Substitutions in an antibody Fv modelled against a transcriptional regulator

The target was a transcriptional regulator, or possibly one domain of it, and the binder was an antibody Fv.

Target sequence: MEKEEGFILSNKFRKAVFLEVAAGGKYVNEIAKKHHLFPKMVENAVADLKENGIIKDDGGLELTDTGKKIFTKLKGSDII

Starting Fv: VH: QVQLQESGPGLVAPSQSLSITCTVSGFSLTSYEVNWVRQPPGKGLEWLGMIFQDGDTAYNSALKSRLSISKDNSKSQVFLKMNSLHTDDTARYYCARAEDNALDYWGQGTTVTVSS VL: DIVLTQSPASLSASVGETVTITCRASGNTRILLAWYQQKQGKSPQLLVYYTSKLADGVPSRFSGSGSGTQYSLKINSLQPDDFGSYYCQHNDYKSSTFGGGTKLEIK

Predicted starting complex, target first:
Amino acid sequence: MEKEEGFILSNKFRKAVFLEVAAGGKYVNEIAKKHHLFPKMVENAVADLKENGIIKDDGGLELTDTGKKIFTKLKGSDII
Amino acid sequence: QVQLQESGPGLVAPSQSLSITCTVSGFSLTSYEVNWVRQPPGKGLEWLGMIFQDGDTAYNSALKSRLSISKDNSKSQVFLKMNSLHTDDTARYYCARAEDNALDYWGQGTTVTVSS
Amino acid sequence: DIVLTQSPASLSASVGETVTITCRASGNTRILLAWYQQKQGKSPQLLVYYTSKLADGVPSRFSGSGSGTQYSLKINSLQPDDFGSYYCQHNDYKSSTFGGGTKLEIK
């Protein structure tokens, strides 16, 4: 799980998307607007996190079981 | 192909400001971060800061009050400014492209000497 | 902020030997650890990223390993072209730091 944690923390946009999805954010355009980010960077981060099994898209973005475990661990360590 | 090239003043007096331009080619500044790193003569590498794709920045906490990084995406240029120079700021200054956690392409660097 | 302590600061070894350079972090880096080689008078070149992934064109006699706070770069079958300085780096979404460097001299 250290590898997935590092993957999230190594990139500003992956970190931002991960945290927004954990907080209930569903859509790329809303995440991009909220953080004043280029939509393409948010789209790339979403694709990366999906490919690595951290988030999924079931009628909107949400954490996978793996994503939830990572969130709990990083929050418990006060990293996020 | 991917290239970065630094251009700076060479010699600068103490208490003045340093301005260095990094010109990039082979990639877009909207797709990759750029970092600044310096190396005093005969010494190790010191990270100065970075500028993200969206123009946000992060800096070495020890130098933050003296540093400013900006860019012009349309000109493919990244700018480093350092105020209140000391002789200790004499170094070779590099810009480097970041992909995730690594600096995969570096410029050749430019030497800046801070001397009376 | 993470502090990286490299050891040794300098090392002499013969061609054909295997050497190991270490990098200790003051906190967990989440495997976000890279290694660079810098030959005399040249810019640094990326060797390893994400602890163990080799950059394109890097010979397989280089390998990186580690986790948490302890990381290593191993060079098998040392070649004359391997002399120079080596730096570890930790980098995350908001900060970066380099180790103090290891100077490798070939006997």
């Amino acid at each position: 799980m250290e590898k997935e944690e590092g993957f999230i923390l190594s990139n500003k946009f992956r970190k931002a998307v991960f945290l927004e999805v954990a907080a209930g954010g569903k859509y790329v355009n809303e995440i991009a607007k909220k953080h004043h980010l280029f939509p393409k960077m948010v789209e790339n981060a979403v694709a990366d996190l999906k490919e690595n099994g951290i988030i999924k898209d079931d009628g909107g973005l949400e954490l996978t079981d793996t994503g939830k475990k990572i969130f709990t661990k990083l929050k418990g360590s006060d990293i996020i | 192909q991917v290239q970065l090239q630094e251009s700076g003043p060479g010699l600068v007096a103490p208490s003045q400001s340093l301005s260095i331009t990094c010109t990039v080619s082979g990639f877009s500044l909207t797709s990759y971060e750029v970092n600044w790193v310096r190396q005093p003569p005969g010494k190790g590498l010191e990270w100065l800061g970075m500028i993200f794709q969206d123009g946000d920045t992060a800096y070495n906490s020890a130098l933050k009050s003296r540093l400013s990084i900006s860019k012009d995406n349309s000109k493919s240029q990244v700018f480093l400014k350092m105020n209140s120079l000391h002789t200790d700021d004499t170094a070779r200054y590099y810009c480097a492209r970041a992909e995730d956690n690594a600096l995969d392409y570096w410029g050749q660097g430019t030497t800046v000497t801070v001397s009376s | 902020d993470i502090v990286l302590t490299q050891s040794p600061a300098s090392l002499s070894a013969s061609v054909g030997e295997t050497v190991t350079i270490t990098c200790r972090a003051s906190g967990n880096t989440r495997i976000l650890l890279a290694w660079y080689q810098q030959k005399q008078g040249k810019s640094p070149q990326l060797l390893v990223y994400y602890t163990s992934k080799l950059a394109d064109g890097v010979p397989s006699r280089f390998s990186g390993s580690g986790s948490g706070t302890q990381y290593s770069l191993k060079i098998n079958s040392l070649q004359p072209d391997d002399f120079g300085s080596y730096y570890c780096q930790h980098n995350d979404y908001k900060s970066s730091t380099f180790g103090g460097g290891t100077k490798l001299e070939i006997k």

The site comprised the target's largely helical N-terminal stretch, E2 to K15, together with nearby F38, M41 and I79. Numbering is sequential along each chain; binder residues are marked VH or VL, and unmarked residues belong to the target. All structures and binding effects were predicted by computation, and none was measured in the laboratory. Each mutant was built on and compared with the parent, the best design up to that point.

1. The VL N28Q/D92E/Y93R mutant was predicted to lose much of its affinity. In the parent, VL N28 hydrogen-bonded to E2, VL D92 grazed L9 and S10, and VL Y93 lay against L9, K12 and K15, with a main-chain hydrogen bond to L9. An arginine beside those lysines may have been repelled, but the mutant could not be placed reliably, and no substitution could be singled out.

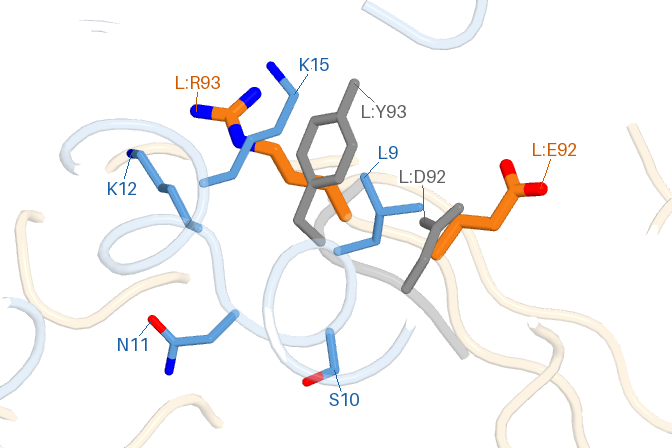
VL Y93R and D92E overlaid on the parent's pose near L9, K12 and K15, with old side chains gray, new ones orange and target residues blue. Here and below, any dashes link polar atoms that lie close in one sampled model; a bond that most other predictions lack is treated as absent in the text.

2. VH A98R seemed to help binding in the model. The CDR-H3 alanine had made no lasting contact, whereas arginine hydrogen-bonded to the S10 backbone. Its length and hydrogen-bond donors probably let it span a gap that alanine could not. This mutant became the parent.

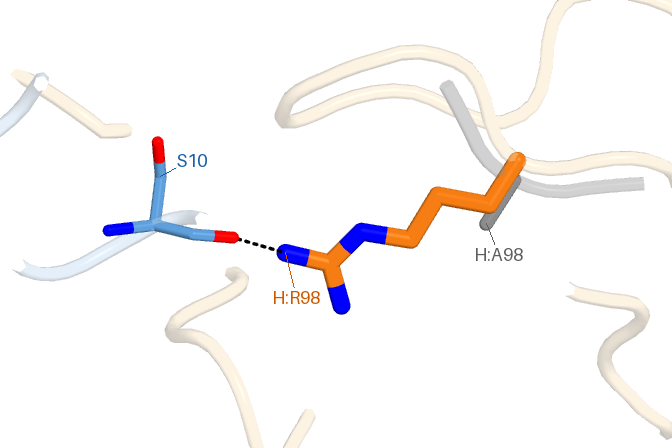
VH A98R beside S10.

3. The binder with VL R30K/Y50D/Y93D was predicted to underperform the parent by a wide margin. VL R30 had formed a salt bridge with E5 and packed against E5 and L9, VL Y50 had hydrogen-bonded to S10, and VL Y93 had covered L9, N11, K12 and K15. Replacing both tyrosines with aspartate plausibly removed too much packing surface, although no dependable pose emerged to test this.

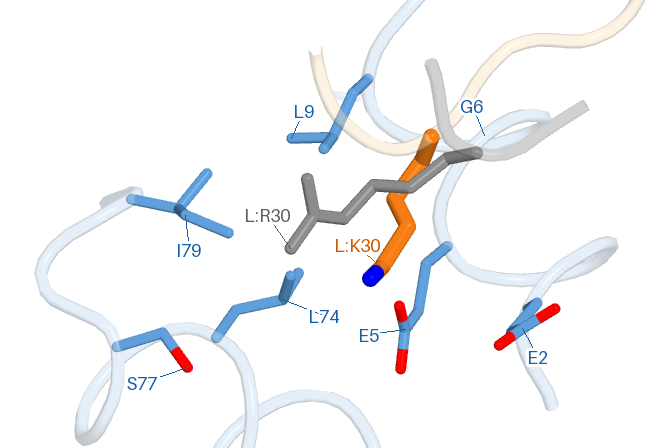
VL R30K near E5, L9 and I79.

4. The VL Y50K mutant lost much of its predicted affinity. This CDR-L2 tyrosine had hydrogen-bonded to S10, and with lysine the model found no convincing pose. The site may need an aromatic ring here, and a positive charge near R14 could have added to the penalty.

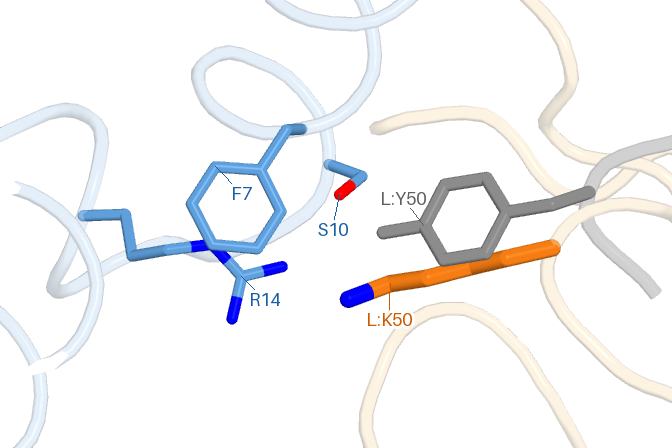
VL Y50K near F7, S10 and R14.

5. VH F52W appeared to improve computed binding. Phenylalanine in CDR-H2 had packed against K12, while tryptophan reached N11 as well, and VH D54 gained contact with F13. The broader ring presumably covered this loop-to-helix junction better, outweighing the loss of the VH D100 salt bridge to R14 and the VL Y50 hydrogen bond to S10. The substitution was carried forward.

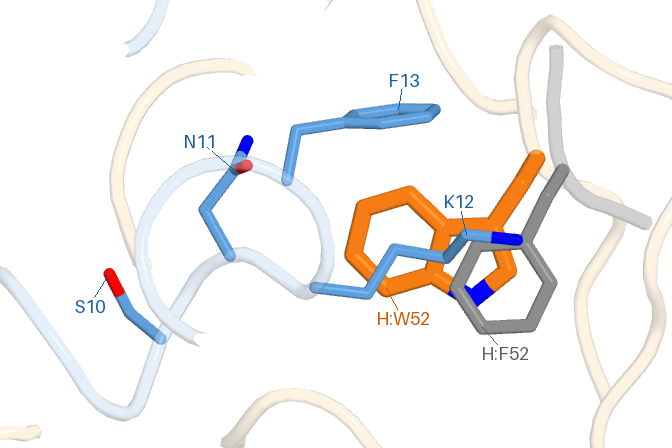
VH F52W beside N11, K12 and F13.

6. The binder with VH T30N roughly matched the parent in predicted binding. Threonine and asparagine both only brushed M41, as might be expected of small polar residues at the rim of the interface. VL Y50 regained its hydrogen bond to S10 without evident benefit, and the parent was retained.

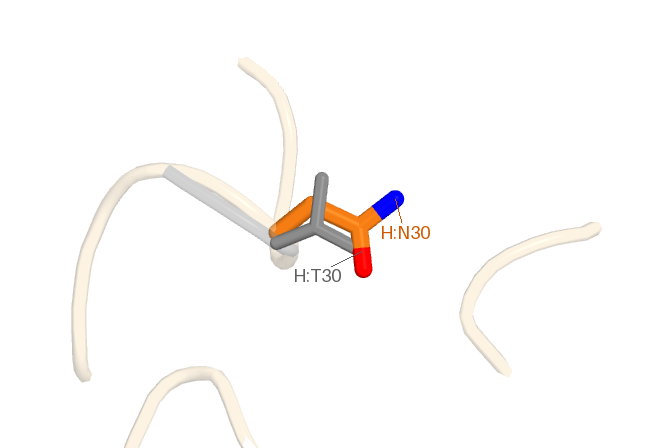
VH T30N, with no target residue close enough to be drawn.

7. The mutant combining VH D56Q with VL L32H/Y93S showed a large drop in predicted affinity. It gave up the acid that paired with K12, the leucine that rested on G6 and S10, and the tyrosine that spanned L9 to K15. Any of these losses could have mattered, and the pose was too uncertain to distinguish them.

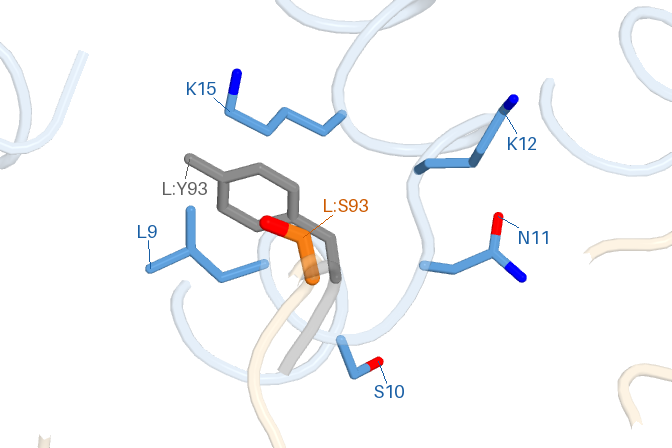
VL Y93S overlaid on the parent's pose near L9, N11, K12 and K15.

8. VL L32N seemed to hurt binding in the model. Asparagine stayed against G6 and hydrogen-bonded to its backbone, but the leucine's contact with S10 disappeared, as did the packing of VL Y93 on L9. Glycine leaves a shallow patch on a helix, and a nonpolar side chain apparently suited it better than an amide.

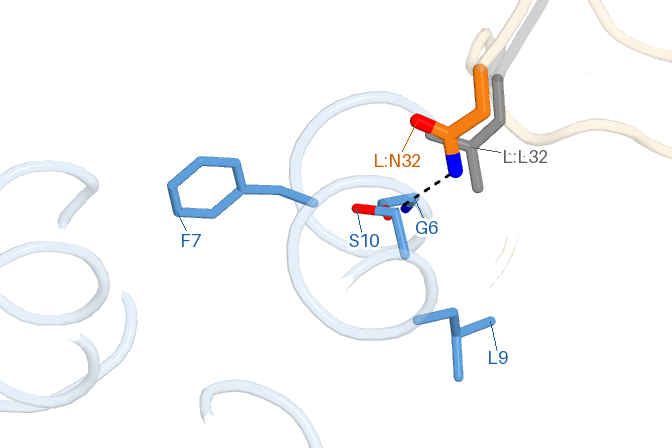
VL L32N near G6, L9 and S10.

9. The binder with VL R30Y/D92N was predicted to outbind the parent. VL Y30 gave up the arginine's salt bridge to E5 but kept its packing on E5 and I79 and added L9 and L74. VL N92, like the aspartate, only skimmed L9 and S10. Elsewhere, VL L32 gained contact with L9, and hydrogen bonds formed from VL Y50 to S10 and from VL Y93 to the I79 backbone, while VL N28 lost its bond to E2. An aromatic ring on the hydrophobic patch was a plausible explanation, but neither substitution was tested alone. Both were kept.

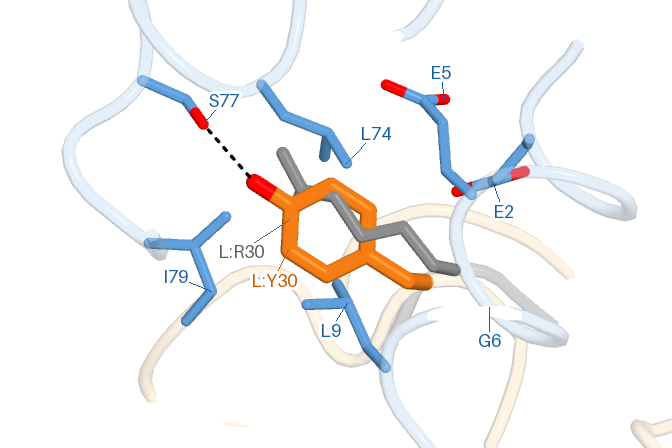
VL R30Y near E5, L9, L74 and I79.

10. The mutant carrying VH E33H/W52Y and VL I31H lost substantial predicted affinity. VH H33 lacked the glutamate's marginal contact with N11, and VH Y52 packed on K12 but no longer on N11. VL H31 still lay against E2 and K3 and added a hydrogen bond to E2, while VL Y93 lost its bond to I79. Reduced coverage of N11 would fit the earlier tryptophan result, although the effects could not be separated.

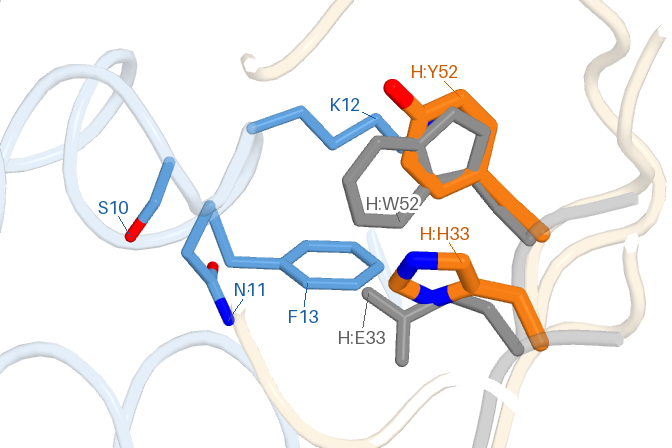
VH W52Y and E33H near N11, K12 and F13.

11. VL Y93V appeared to harm computed binding severely. Valine touched N11 and K12 but lost the tyrosine's packing on L9 and K15 and its hydrogen bonds to the L9 and I79 backbones. The VL Y50 bond to S10 also disappeared. A short, branched side chain seemed unable to replace a long ring with a polar tip at this CDR-L3 position.

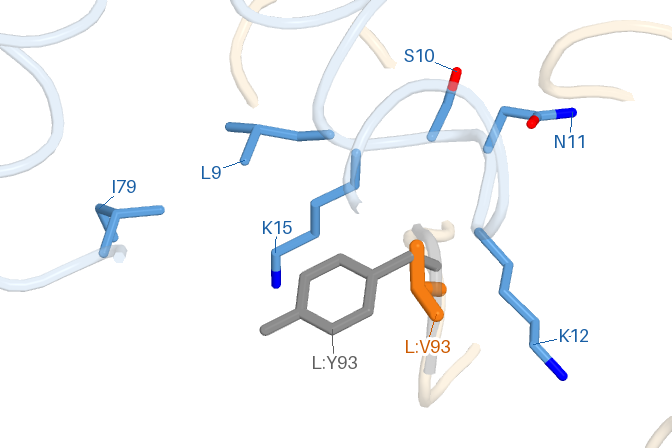
VL Y93V near L9, K12, K15 and I79.

12. The binder with VL I31V was predicted to perform about as well as the parent. Isoleucine had packed on E2 and K3, and the shorter valine reached only E2, suggesting that the K3 contact contributed little. The parent was unchanged.

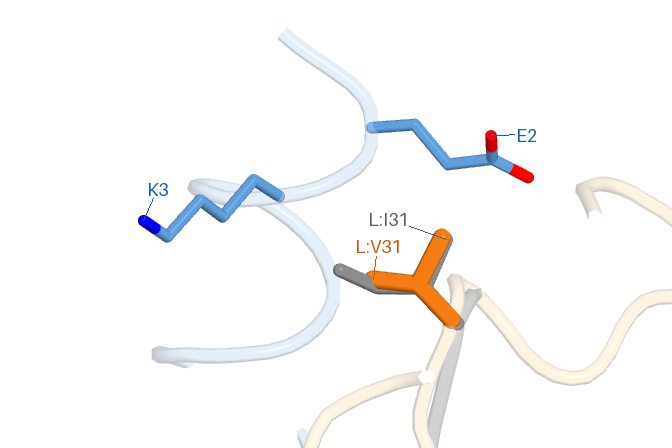
VL I31V beside E2 and K3.

13. The mutant with VH A58Y/A102G and VL N91Q gained predicted affinity. None of these positions contacted the target consistently, before or after. However, VH R98 added a hydrogen bond to S10, VH D100 recovered its salt bridge with R14, and VL Y50 switched its hydrogen bond from S10 to R14. The substitutions may have repositioned the loops, but the contacts did not reveal which was responsible. This mutant became the parent.

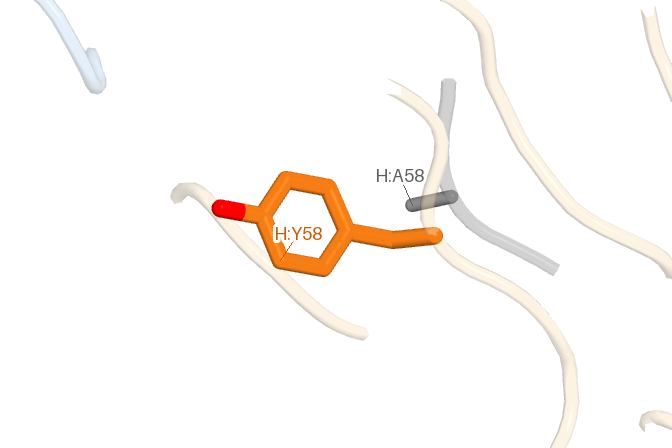
VH A58Y, with no target residue near enough to be drawn.

14. VH T30I together with VL L32F/Y93D seemed to hurt binding greatly in the model. VH I30 lost the threonine's contact with F38 and merely brushed M41, and VL F32 no longer packed on L9. VL D93 kept the main-chain bond to L9 and formed a salt bridge with K15, but lost the packing on L9 and the bond to I79. Contacts of VH W52 with F13, VH R98 with S10 and VL Y50 with R14 were also lost, and the new ion pair evidently did not compensate.

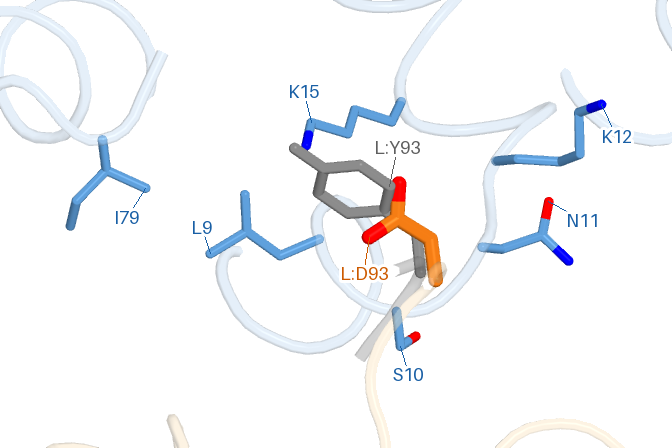
VL Y93D near L9, K12, K15 and I79.

15. The binder with VL L32F alone was predicted to fall far short of the parent. Phenylalanine kept G6 and S10 but traded L9 for F7. VL Y30 gained contact with E2 and G6, while hydrogen bonds from VH R98 to S10 and from VL Y50 to R14 were lost. The ring was probably too bulky to sit on the helix without displacing its neighbours. This substitution could by itself have accounted for the preceding mutant's loss.

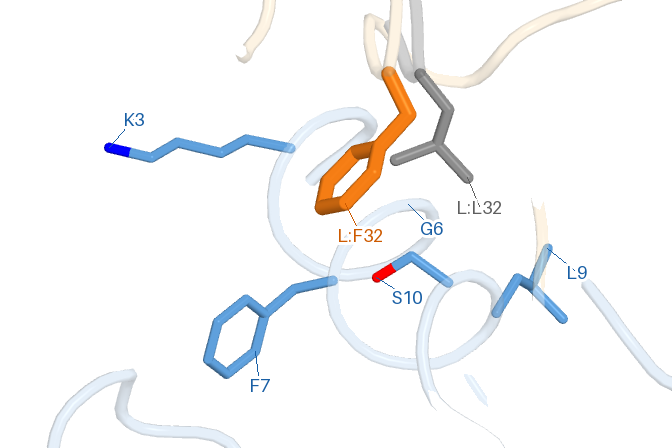
VL L32F near G6, F7, L9 and S10.

The best design was mutant 13, which carried VH F52W/A58Y/A98R/A102G and VL R30Y/N91Q/D92N. It was predicted to bind far better than the starting Fv, with a confidently modelled interface.

Final Fv: VH: QVQLQESGPGLVAPSQSLSITCTVSGFSLTSYEVNWVRQPPGKGLEWLGMIWQDGDTYYNSALKSRLSISKDNSKSQVFLKMNSLHTDDTARYYCARREDNGLDYWGQGTTVTVSS VL: DIVLTQSPASLSASVGETVTITCRASGNTYILLAWYQQKQGKSPQLLVYYTSKLADGVPSRFSGSGSGTQYSLKINSLQPDDFGSYYCQHQNYKSSTFGGGTKLEIK

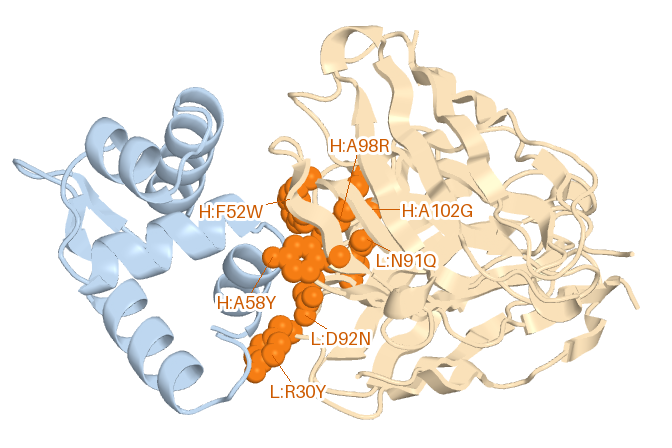
The final complex, with the target pale blue, the binder pale orange and side chains that differ from the start as orange spheres.

Overall, the predictions favored close packing around L9 to K15, supported by polar contacts. Single substitutions argued for tryptophan at VH 52 over N11 to F13, arginine at VH 98 reaching S10, leucine at VL 32 against G6, L9 and S10, and tyrosines at VL 50 and VL 93. Tyrosine at VL 30, facing L9 and L74, was favored as part of a pair. The acids VH D54 and D56 met K12, and VH D100 met R14, although none was tested alone. VH 30 and VL 31 tolerated conservative changes. The models disfavored an amide or a bulky ring at VL 32, lysine at VL 50, and replacement of VL Y93, which was lost only in mutants with much weaker predicted binding.